# Mutating an antibody Fv against delta-buthitoxin-Hj1a

The target was delta-buthitoxin-Hj1a from Hottentotta judaicus.

Target sequence: EEVRDAYIAQPHNCVYHCFRDSYCNDLCIKHGAESGECKWFTSSGNACWCVKLPKSEPIKVPGKCH

Starting Fv, numbered sequentially along each chain: VH: QVQLVQSGGGVVQPGRSLKLSCLASGYTFTDFKHNWVKQRPGRGLEWIGRINVYTGRLHYNQDFKDRFTISRDKSKNTLYLQMNSLRPEDTAVYYCARRVNGGLADWGQGTLVTVSS VL: DIQMTQSPSTLSASVGDRVTITCKASENINTALSWYQQKPGKAPKLLIYGASNLQTGVPSRFSGSGSGTDFTLTISSLQPDDFATYYCGQFYSNTGTFGQGTKVEVK

Predicted structure:
Amino acid sequence: EEVRDAYIAQPHNCVYHCFRDSYCNDLCIKHGAESGECKWFTSSGNACWCVKLPKSEPIKVPGKCH
Amino acid sequence: QVQLVQSGGGVVQPGRSLKLSCLASGYTFTDFKHNWVKQRPGRGLEWIGRINVYTGRLHYNQDFKDRFTISRDKSKNTLYLQMNSLRPEDTAVYYCARRVNGGLADWGQGTLVTVSS
Amino acid sequence: DIQMTQSPSTLSASVGDRVTITCKASENINTALSWYQQKPGKAPKLLIYGASNLQTGVPSRFSGSGSGTDFTLTISSLQPDDFATYYCGQFYSNTGTFGQGTKVEVK
């Protein structure tokens, strides 16, 4: 199964904002990743970054969150 | 109140080892990444490495990776720096720091290590 | 590894002066740049995170700007408490790096 590291996305190209690494790790594992962390995203703050997230899961792509 | 209280420093001979401690309180230790930072007398800041306390994942400055080991004990809310084969250039103040919002927001008071014969 | 180059290395200034310190990253780090103040015998103190966000408790005369590779810390009107050494740092990549520091001293 193909995987990649990425910011996991909610619907409409939106990240999961975060404060704690534990939140992101649990979220990423729930979605089939190996692990996760709360990583600086942009001027809009931190977002959950997943390590080895399955390609079946949506990820943040360039563009606006709706 | 967030606190990082450091201990374990001292004067040691070259070739010896020391283990520094950094006790965290006032927040959930496992929620954040933690770092060690070196500062030689009169010099700038030098990043040693970082640990994700929740997962145990480590990243090191390559200059320290072969002699220094970062670890933690989640049950004791304590971050450690194991320093082996110490040299005179390791004489420095060592800081632990918690990473929040991409920056090193909370710092310990610093621990002096002096390596001299 | 990402190198962080600060300038100037030393800056002489008077109370009331506008002070500008720059930091250049060897690679694009977006806005993942933080600024620190350190006084002799003390631990560093975070001033700015995410290039432009003021840390809680830091006076509003401090501001940060920039993105990509070029970043600036500005003190709009220098106060006696601001004579110190300033560092930029990035912890976005797998390895963290600090700039070499800028000492702001009394003219």
């Amino acid at each position: 199964e193909e995987v990649r590291d990425a910011y996991i996305a909610q619907p409409h190209n939106c990240v999961y904002h975060c404060f704690r690494d534990s939140y992101c790790n649990d979220l990423c594992i729930k979605h089939g990743a190996e692990s996760g962390e709360c990583k600086w995203f942009t001027s809009s703050g931190n977002a959950c970054w997943c390590v080895k997230l399955p390609k079946s899961e949506p990820i943040k792509v360039p563009g606006k969150c709706h | 109140q967030v606190q990082l209280v450091q201990s374990g420093g001292g004067v040691v001979q070259p070739g010896r080892s020391l283990k520094l401690s950094c006790l965290a309180s006032g927040y959930t230790f496992t929620d954040f990444k933690h770092n060690w930072v070196k500062q030689r007398p009169g010099r700038g800041l030098e990043w040693i490495g970082r640990i994700n306390v929740y997962t145990g994942r480590l990243h090191y400055n390559q200059d320290f990776k072969d002699r220094f080991t970062i670890s933690r004990d989640k049950s004791k809310n304590t971050l450690y720096l194991q320093m082996n084969s110490l040299r005179p250039e390791d004489t420095a103040v060592y800081y632990c720091a918690r990473r929040v919002n991409g920056g090193l927001a909370d710092w310990g008071q610093g621990t002096l290590v002096t390596v001299s014969s | 590894d990402i190198q962080m180059t600060q300038s100037p290395s030393t800056l002489s200034a008077s109370v009331g002066d506008r002070v500008t310190i720059t930091c250049k990253a060897s690679e694009n780090i977006n806005t993942a740049l933080s600024w620190y103040q350190q006084k002799p015998g003390k631990a560093p103190k975070l001033l700015i995170y995410g290039a432009s966000n003021l840390q809680t408790g830091v006076p509003s005369r401090f501001s940060g700007s920039g993105s990509g590779t070029d970043f600036t810390l500005t003190i709009s009107s220098l106060q006696p408490d601001d004579f110190a050494t300033y560092y930029c740092g990035q912890f976005y990549s797998n390895t963290g790096t600090f700039g070499q520091g800028t000492k702001v001293e009394v003219k």

All structures and binding effects described here were computed, and none was measured.

## Mutant 1: light-chain Thr31

Computed against the starting design, our first reference, light-chain threonine 31 to aspartate was flat for binding. This CDR-L1 residue kept its hydrogen bond to target Trp40 and added contact with target Thr42 and a hydrogen bond to the Ser43 backbone. Losses elsewhere, including heavy-chain Val100 against target Phe19, may have offset the gains. The reference stood.

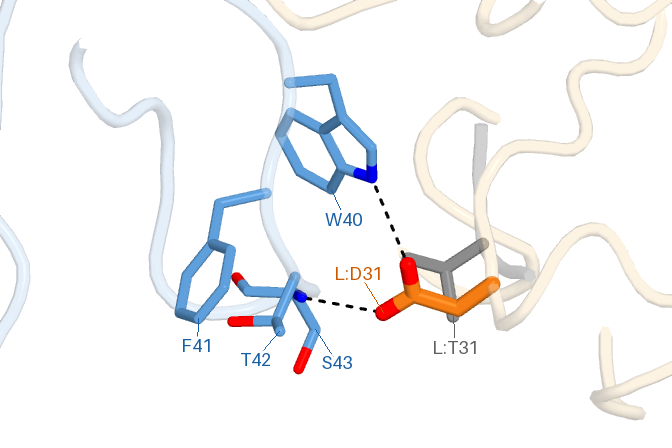
Light-chain threonine 31 to aspartate near target Trp40, Thr42 and Ser43, with the old side chain gray, the new one orange and target residues blue. Here and below, any dashes link polar atoms that lie close in one sampled model; the text goes by what most predictions agree on, which may be fewer bonds.

## Mutant 2: heavy-chain Asp31

Heavy-chain aspartate 31 to glycine had an unfavorable predicted effect. In CDR-H1, the aspartate had formed a salt bridge with target Arg20 and hydrogen bonds with target Ser22 and, backbone to backbone, Asp21. The mutant could not be placed reliably, perhaps because glycine removed the charge and loosened the loop.

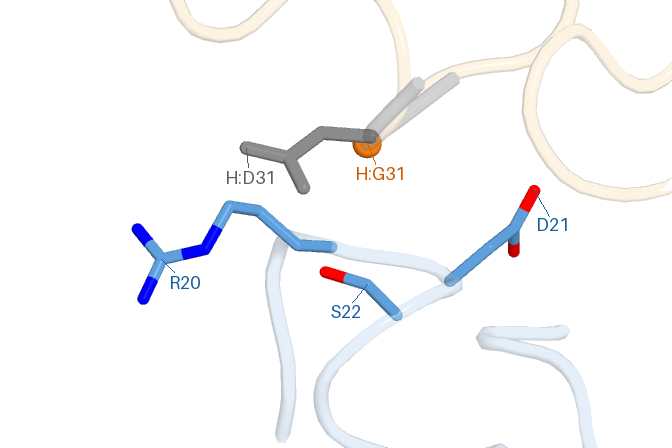
Heavy-chain aspartate 31 to glycine beside target Arg20, Asp21 and Ser22.

## Mutant 3: heavy-chain Asn101

The heavy-chain asparagine 101 to arginine mutant was predicted to bind more weakly than the reference. This CDR-H3 asparagine had hydrogen-bonded to target Asn46. The arginine version gave no dependable model of the complex, so contacts could not explain the decline.

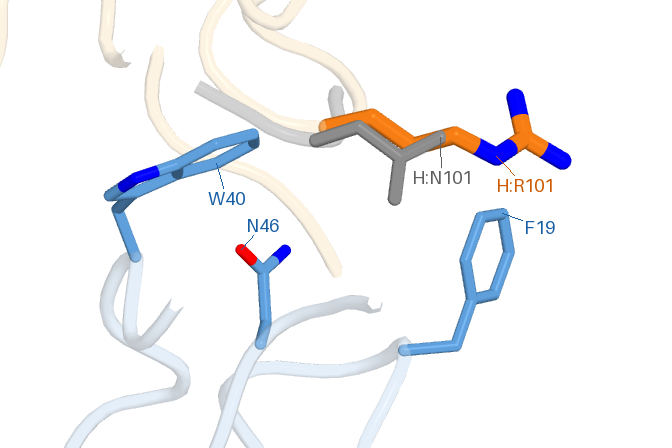
Heavy-chain asparagine 101 to arginine near target Phe19, Trp40 and Asn46.

## Mutant 4: heavy-chain Asp31

Against the reference, heavy-chain aspartate 31 to lysine was computed to be strongly negative for binding. Its placement was uncertain, but a positive charge replacing the salt-bridge partner of target Arg20 would be expected to repel it.

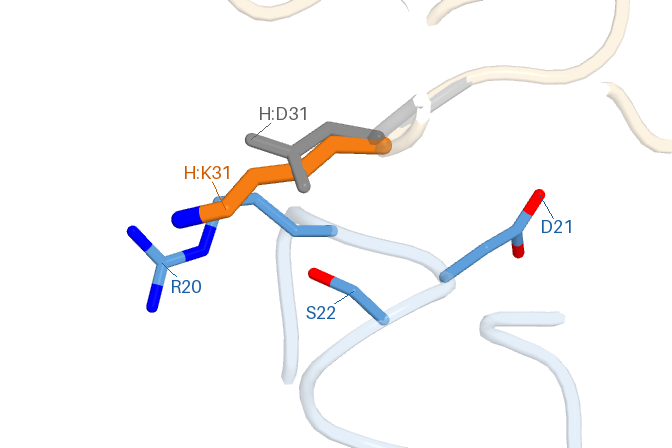
Heavy-chain aspartate 31 to lysine, laid onto the earlier design's pose beside target Arg20, Asp21 and Ser22.

## Mutant 5: heavy-chain Val100

Heavy-chain valine 100 to proline was favorable in the prediction and became the reference. Valine had rested against target Phe19, whereas proline hydrogen-bonded through its backbone to target Asn46, which lost its bond to heavy-chain Asn101. Proline restricts backbone motion and may have held CDR-H3 in a suitable shape.

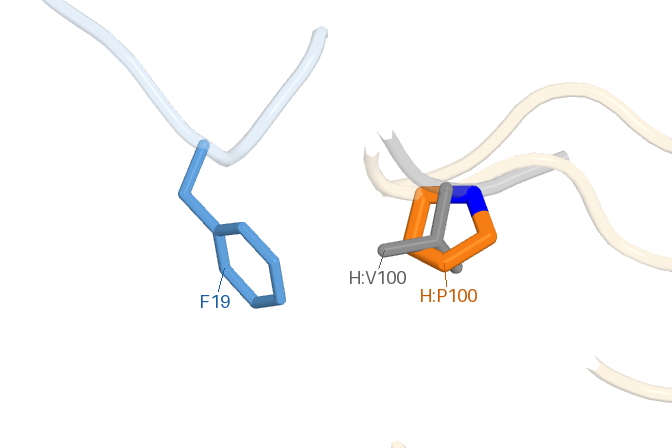
Heavy-chain valine 100 to proline beside target Phe19.

## Mutant 6: light-chain Thr31

The light-chain threonine 31 to aspartate mutant, now carrying heavy-chain Pro100, was predicted to bind more strongly and became the reference. Aspartate retained the hydrogen bond to target Trp40, nestled against Trp40 and Thr42, and bonded to the Ser43 backbone. Light-chain Tyr92 also gained a hydrogen bond to target Tyr7. The contrast with mutant 1 suggested that the benefit depended on the proline.

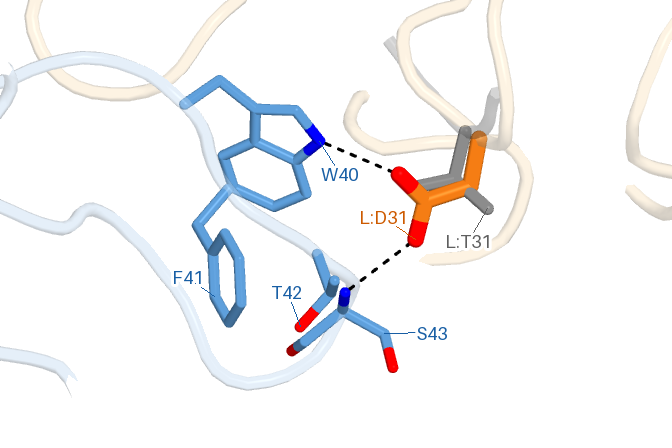
Light-chain threonine 31 to aspartate beside target Trp40, Phe41, Thr42 and Ser43.

## Mutant 7: heavy-chain Thr55

Computed against the reference, heavy-chain threonine 55 to leucine was negative for binding. This CDR-H2 position traded contact with Asn25 on the target's helix for Ser35 on a strand. Heavy-chain Tyr54 lost its hydrogen bond to target Asp26, and heavy-chain Lys33 and Asn52 no longer packed against target Asp21. A larger, nonpolar side chain probably disturbed this polar patch.

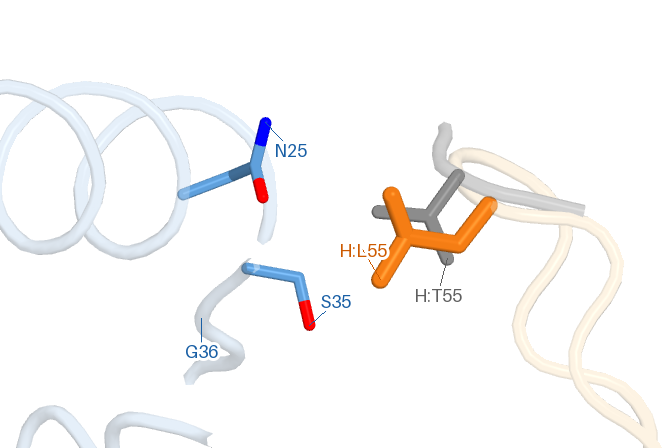
Heavy-chain threonine 55 to leucine near target Asn25, Ser35 and Gly36.

## Mutant 8: light-chain Asp31

Light-chain aspartate 31 to asparagine had an unfavorable modelled effect. Contacts with target Trp40 and Thr42 survived, but the hydrogen bond to the Ser43 backbone disappeared, as did that between light-chain Tyr92 and target Tyr7. The two side chains are similar in size, so the carboxylate's greater ability to accept hydrogen bonds probably mattered.

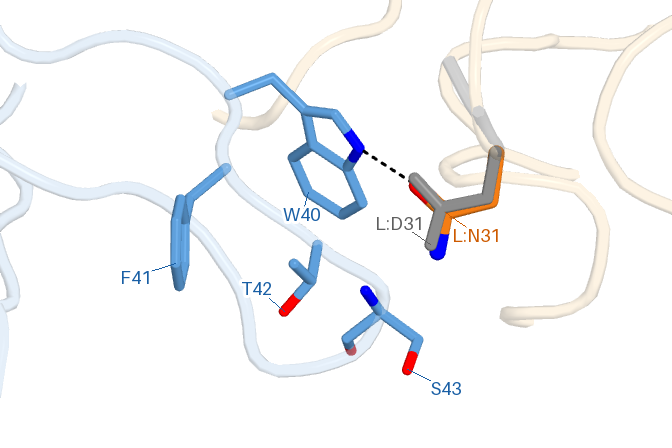
Light-chain aspartate 31 to asparagine beside target Trp40, Thr42 and Ser43.

## Mutant 9: heavy-chain Asp31

The heavy-chain aspartate 31 to leucine mutant was predicted to be a much weaker binder and had no reliable placement. Aspartate had lain against target Arg20 and hydrogen-bonded to target Asp21 and Ser22. Together with glycine and lysine, leucine suggested that this spot needed a small, acidic side chain.

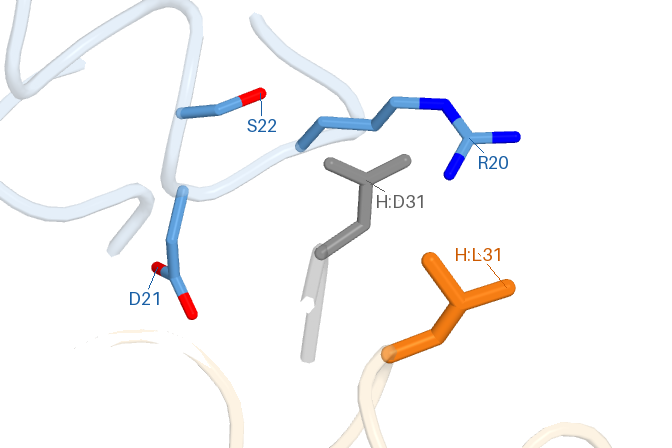
Heavy-chain aspartate 31 to leucine beside target Arg20, Asp21 and Ser22.

## Mutant 10: heavy-chain Pro100 and light-chain Asn53

Heavy-chain proline 100 to leucine and light-chain asparagine 53 to tyrosine were together computed to be negative for binding. Leucine exchanged the backbone bond to target Asn46 for contact with target Phe19. In CDR-L2, where asparagine had only grazed target Trp40 and Ser43, tyrosine lay against both and bonded to the Ser43 backbone. Losing proline's rigidity may have outweighed these gains, but neither mutation was tested alone.

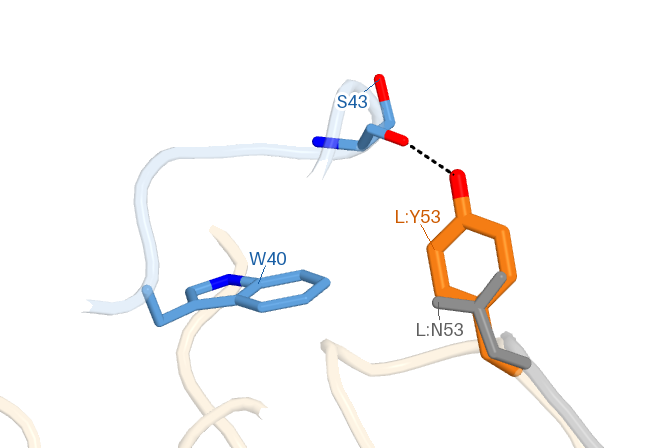
Light-chain asparagine 53 to tyrosine beside target Trp40 and Ser43.

## Mutant 11: heavy-chain Asn52

Heavy-chain asparagine 52 to valine was highly favorable in the prediction and became the reference. In CDR-H2, asparagine had touched target Asp21, while valine fitted against both Asp21 and Glu37. Heavy-chain Arg50 gained a salt bridge to Glu37, and heavy-chain Lys33 a backbone hydrogen bond to Asp21, although light-chain Tyr92 lost contacts. The compact valine may have helped its basic neighbors settle against these target acids.

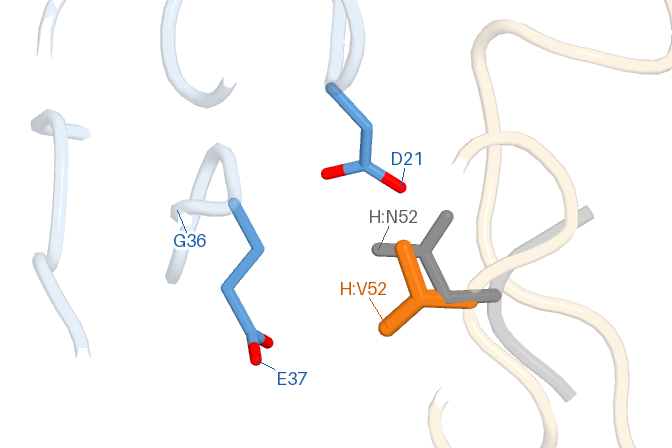
Heavy-chain asparagine 52 to valine near target Asp21, Gly36 and Glu37.

## Mutant 12: heavy-chain Asn101

The heavy-chain asparagine 101 to arginine mutant was this time predicted to bind about as well as the reference, which stood. Asparagine had by now regained its hydrogen bond to target Asn46, and arginine swapped it for contact with target Trp40. The improved interface may have tolerated a change that had been costly in mutant 3.

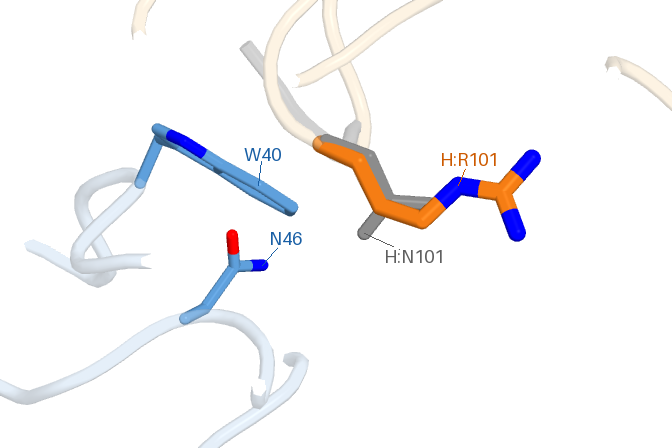
Heavy-chain asparagine 101 to arginine near target Trp40 and Asn46.

## Mutant 13: heavy-chain Thr28

Computed against the reference, heavy-chain threonine 28 to aspartate was flat for binding and was not kept. Both side chains merely brushed target Arg20 from CDR-H1. The new charge formed no salt bridge, probably because it sat too far toward the edge.

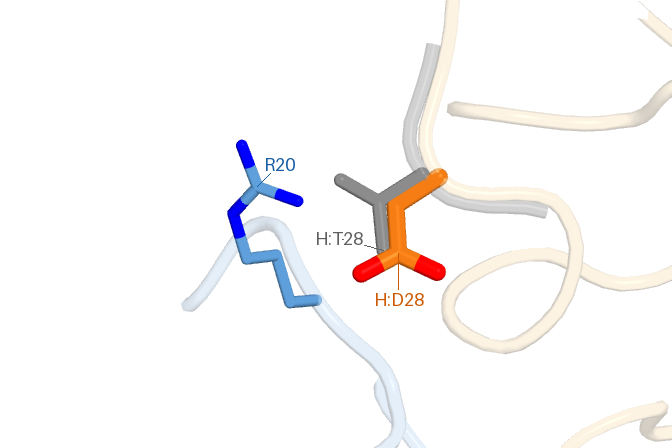
Heavy-chain threonine 28 to aspartate near target Arg20.

## Mutant 14: heavy-chain Gly102

Heavy-chain glycine 102 to phenylalanine had a highly unfavorable predicted effect. Glycine in CDR-H3 had scarcely reached target Trp40, while the new ring pressed against it and target Gly45. Heavy-chain Pro100 lost its bond to target Asn46, and light-chain Asp31 and Tyr49 lost, respectively, their hydrogen bond and packing with Trp40. Despite new contacts, the ring apparently crowded an occupied site.

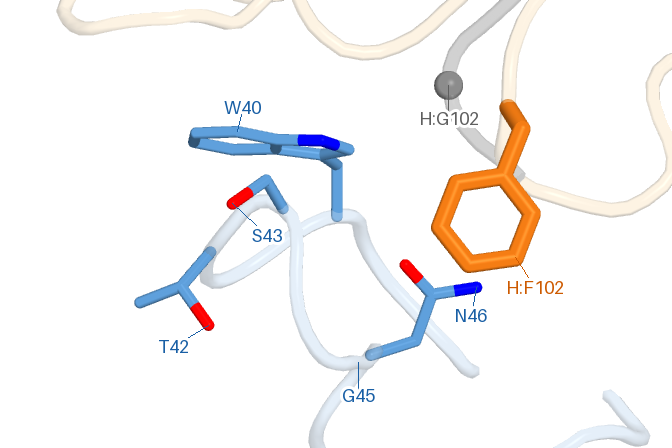
Heavy-chain glycine 102 to phenylalanine near target Trp40, Gly45 and Asn46.

## Mutant 15: heavy-chain Thr55 and Arg99

The mutant combining heavy-chain threonine 55 to asparagine and arginine 99 to glutamate was predicted to be a stronger binder and became the reference. Threonine had simply leaned on target Asn25. Asparagine, which both donates and accepts hydrogen bonds, also bonded to it and to the target Gly36 backbone. Position 99 in CDR-H3 made no lasting target contact before or after, but an indirect effect was possible, so neither mutation could be credited alone.

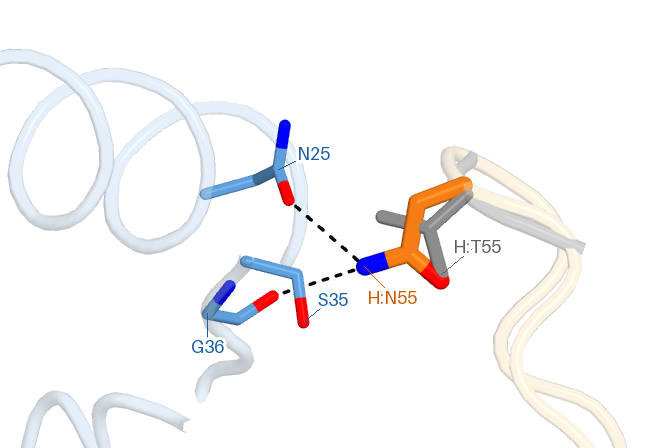
Heavy-chain threonine 55 to asparagine near target Asn25, Ser35 and Gly36.

## What the predictions favored

Mutant 15 was the best design overall, with far better predicted binding than the start and a confidently modelled interface. It carried heavy-chain Val52, Asn55, Glu99 and Pro100, and light-chain Asp31.

Final sequence: VH: QVQLVQSGGGVVQPGRSLKLSCLASGYTFTDFKHNWVKQRPGRGLEWIGRIVVYNGRLHYNQDFKDRFTISRDKSKNTLYLQMNSLRPEDTAVYYCAREPNGGLADWGQGTLVTVSS VL: DIQMTQSPSTLSASVGDRVTITCKASENINDALSWYQQKPGKAPKLLIYGASNLQTGVPSRFSGSGSGTDFTLTISSLQPDDFATYYCGQFYSNTGTFGQGTKVEVK

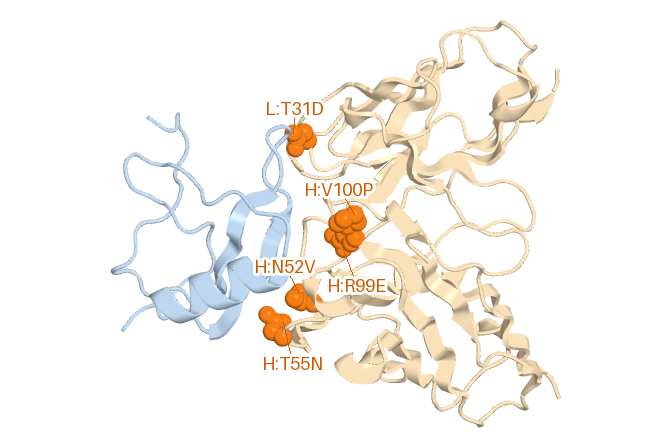
The final complex, with the target pale blue, the binder pale orange and side chains that differ from the start as orange spheres.

Around the target's helix and neighboring strand, the predictions favored complementary charges and hydrogen bonds. Heavy-chain Asp31 paired with target Arg20, Lys33 with target Asp21 and Glu37, and Arg57 with target Glu34. Compact heavy-chain Val52 suited Asp21 and Glu37, while polar Tyr54 and Asn55 met target Asp26 and Asn25. Heavy-chain Phe32 supplied an aromatic partner for target Phe19.

Around target Trp40 and Asn46, they favored proline at heavy-chain 100, glycine at heavy-chain 102 and, with that proline present, aspartate at light-chain 31. Light-chain Tyr49 lay against Trp40, and light-chain Tyr92 engaged target Tyr7 and Lys39.

They disfavored glycine, lysine or leucine at heavy-chain 31, leucine at heavy-chain 55, a bulky ring at heavy-chain 102 and asparagine in place of light-chain Asp31. Extra contacts were no guarantee of better predicted binding, especially when they displaced existing hydrogen bonds.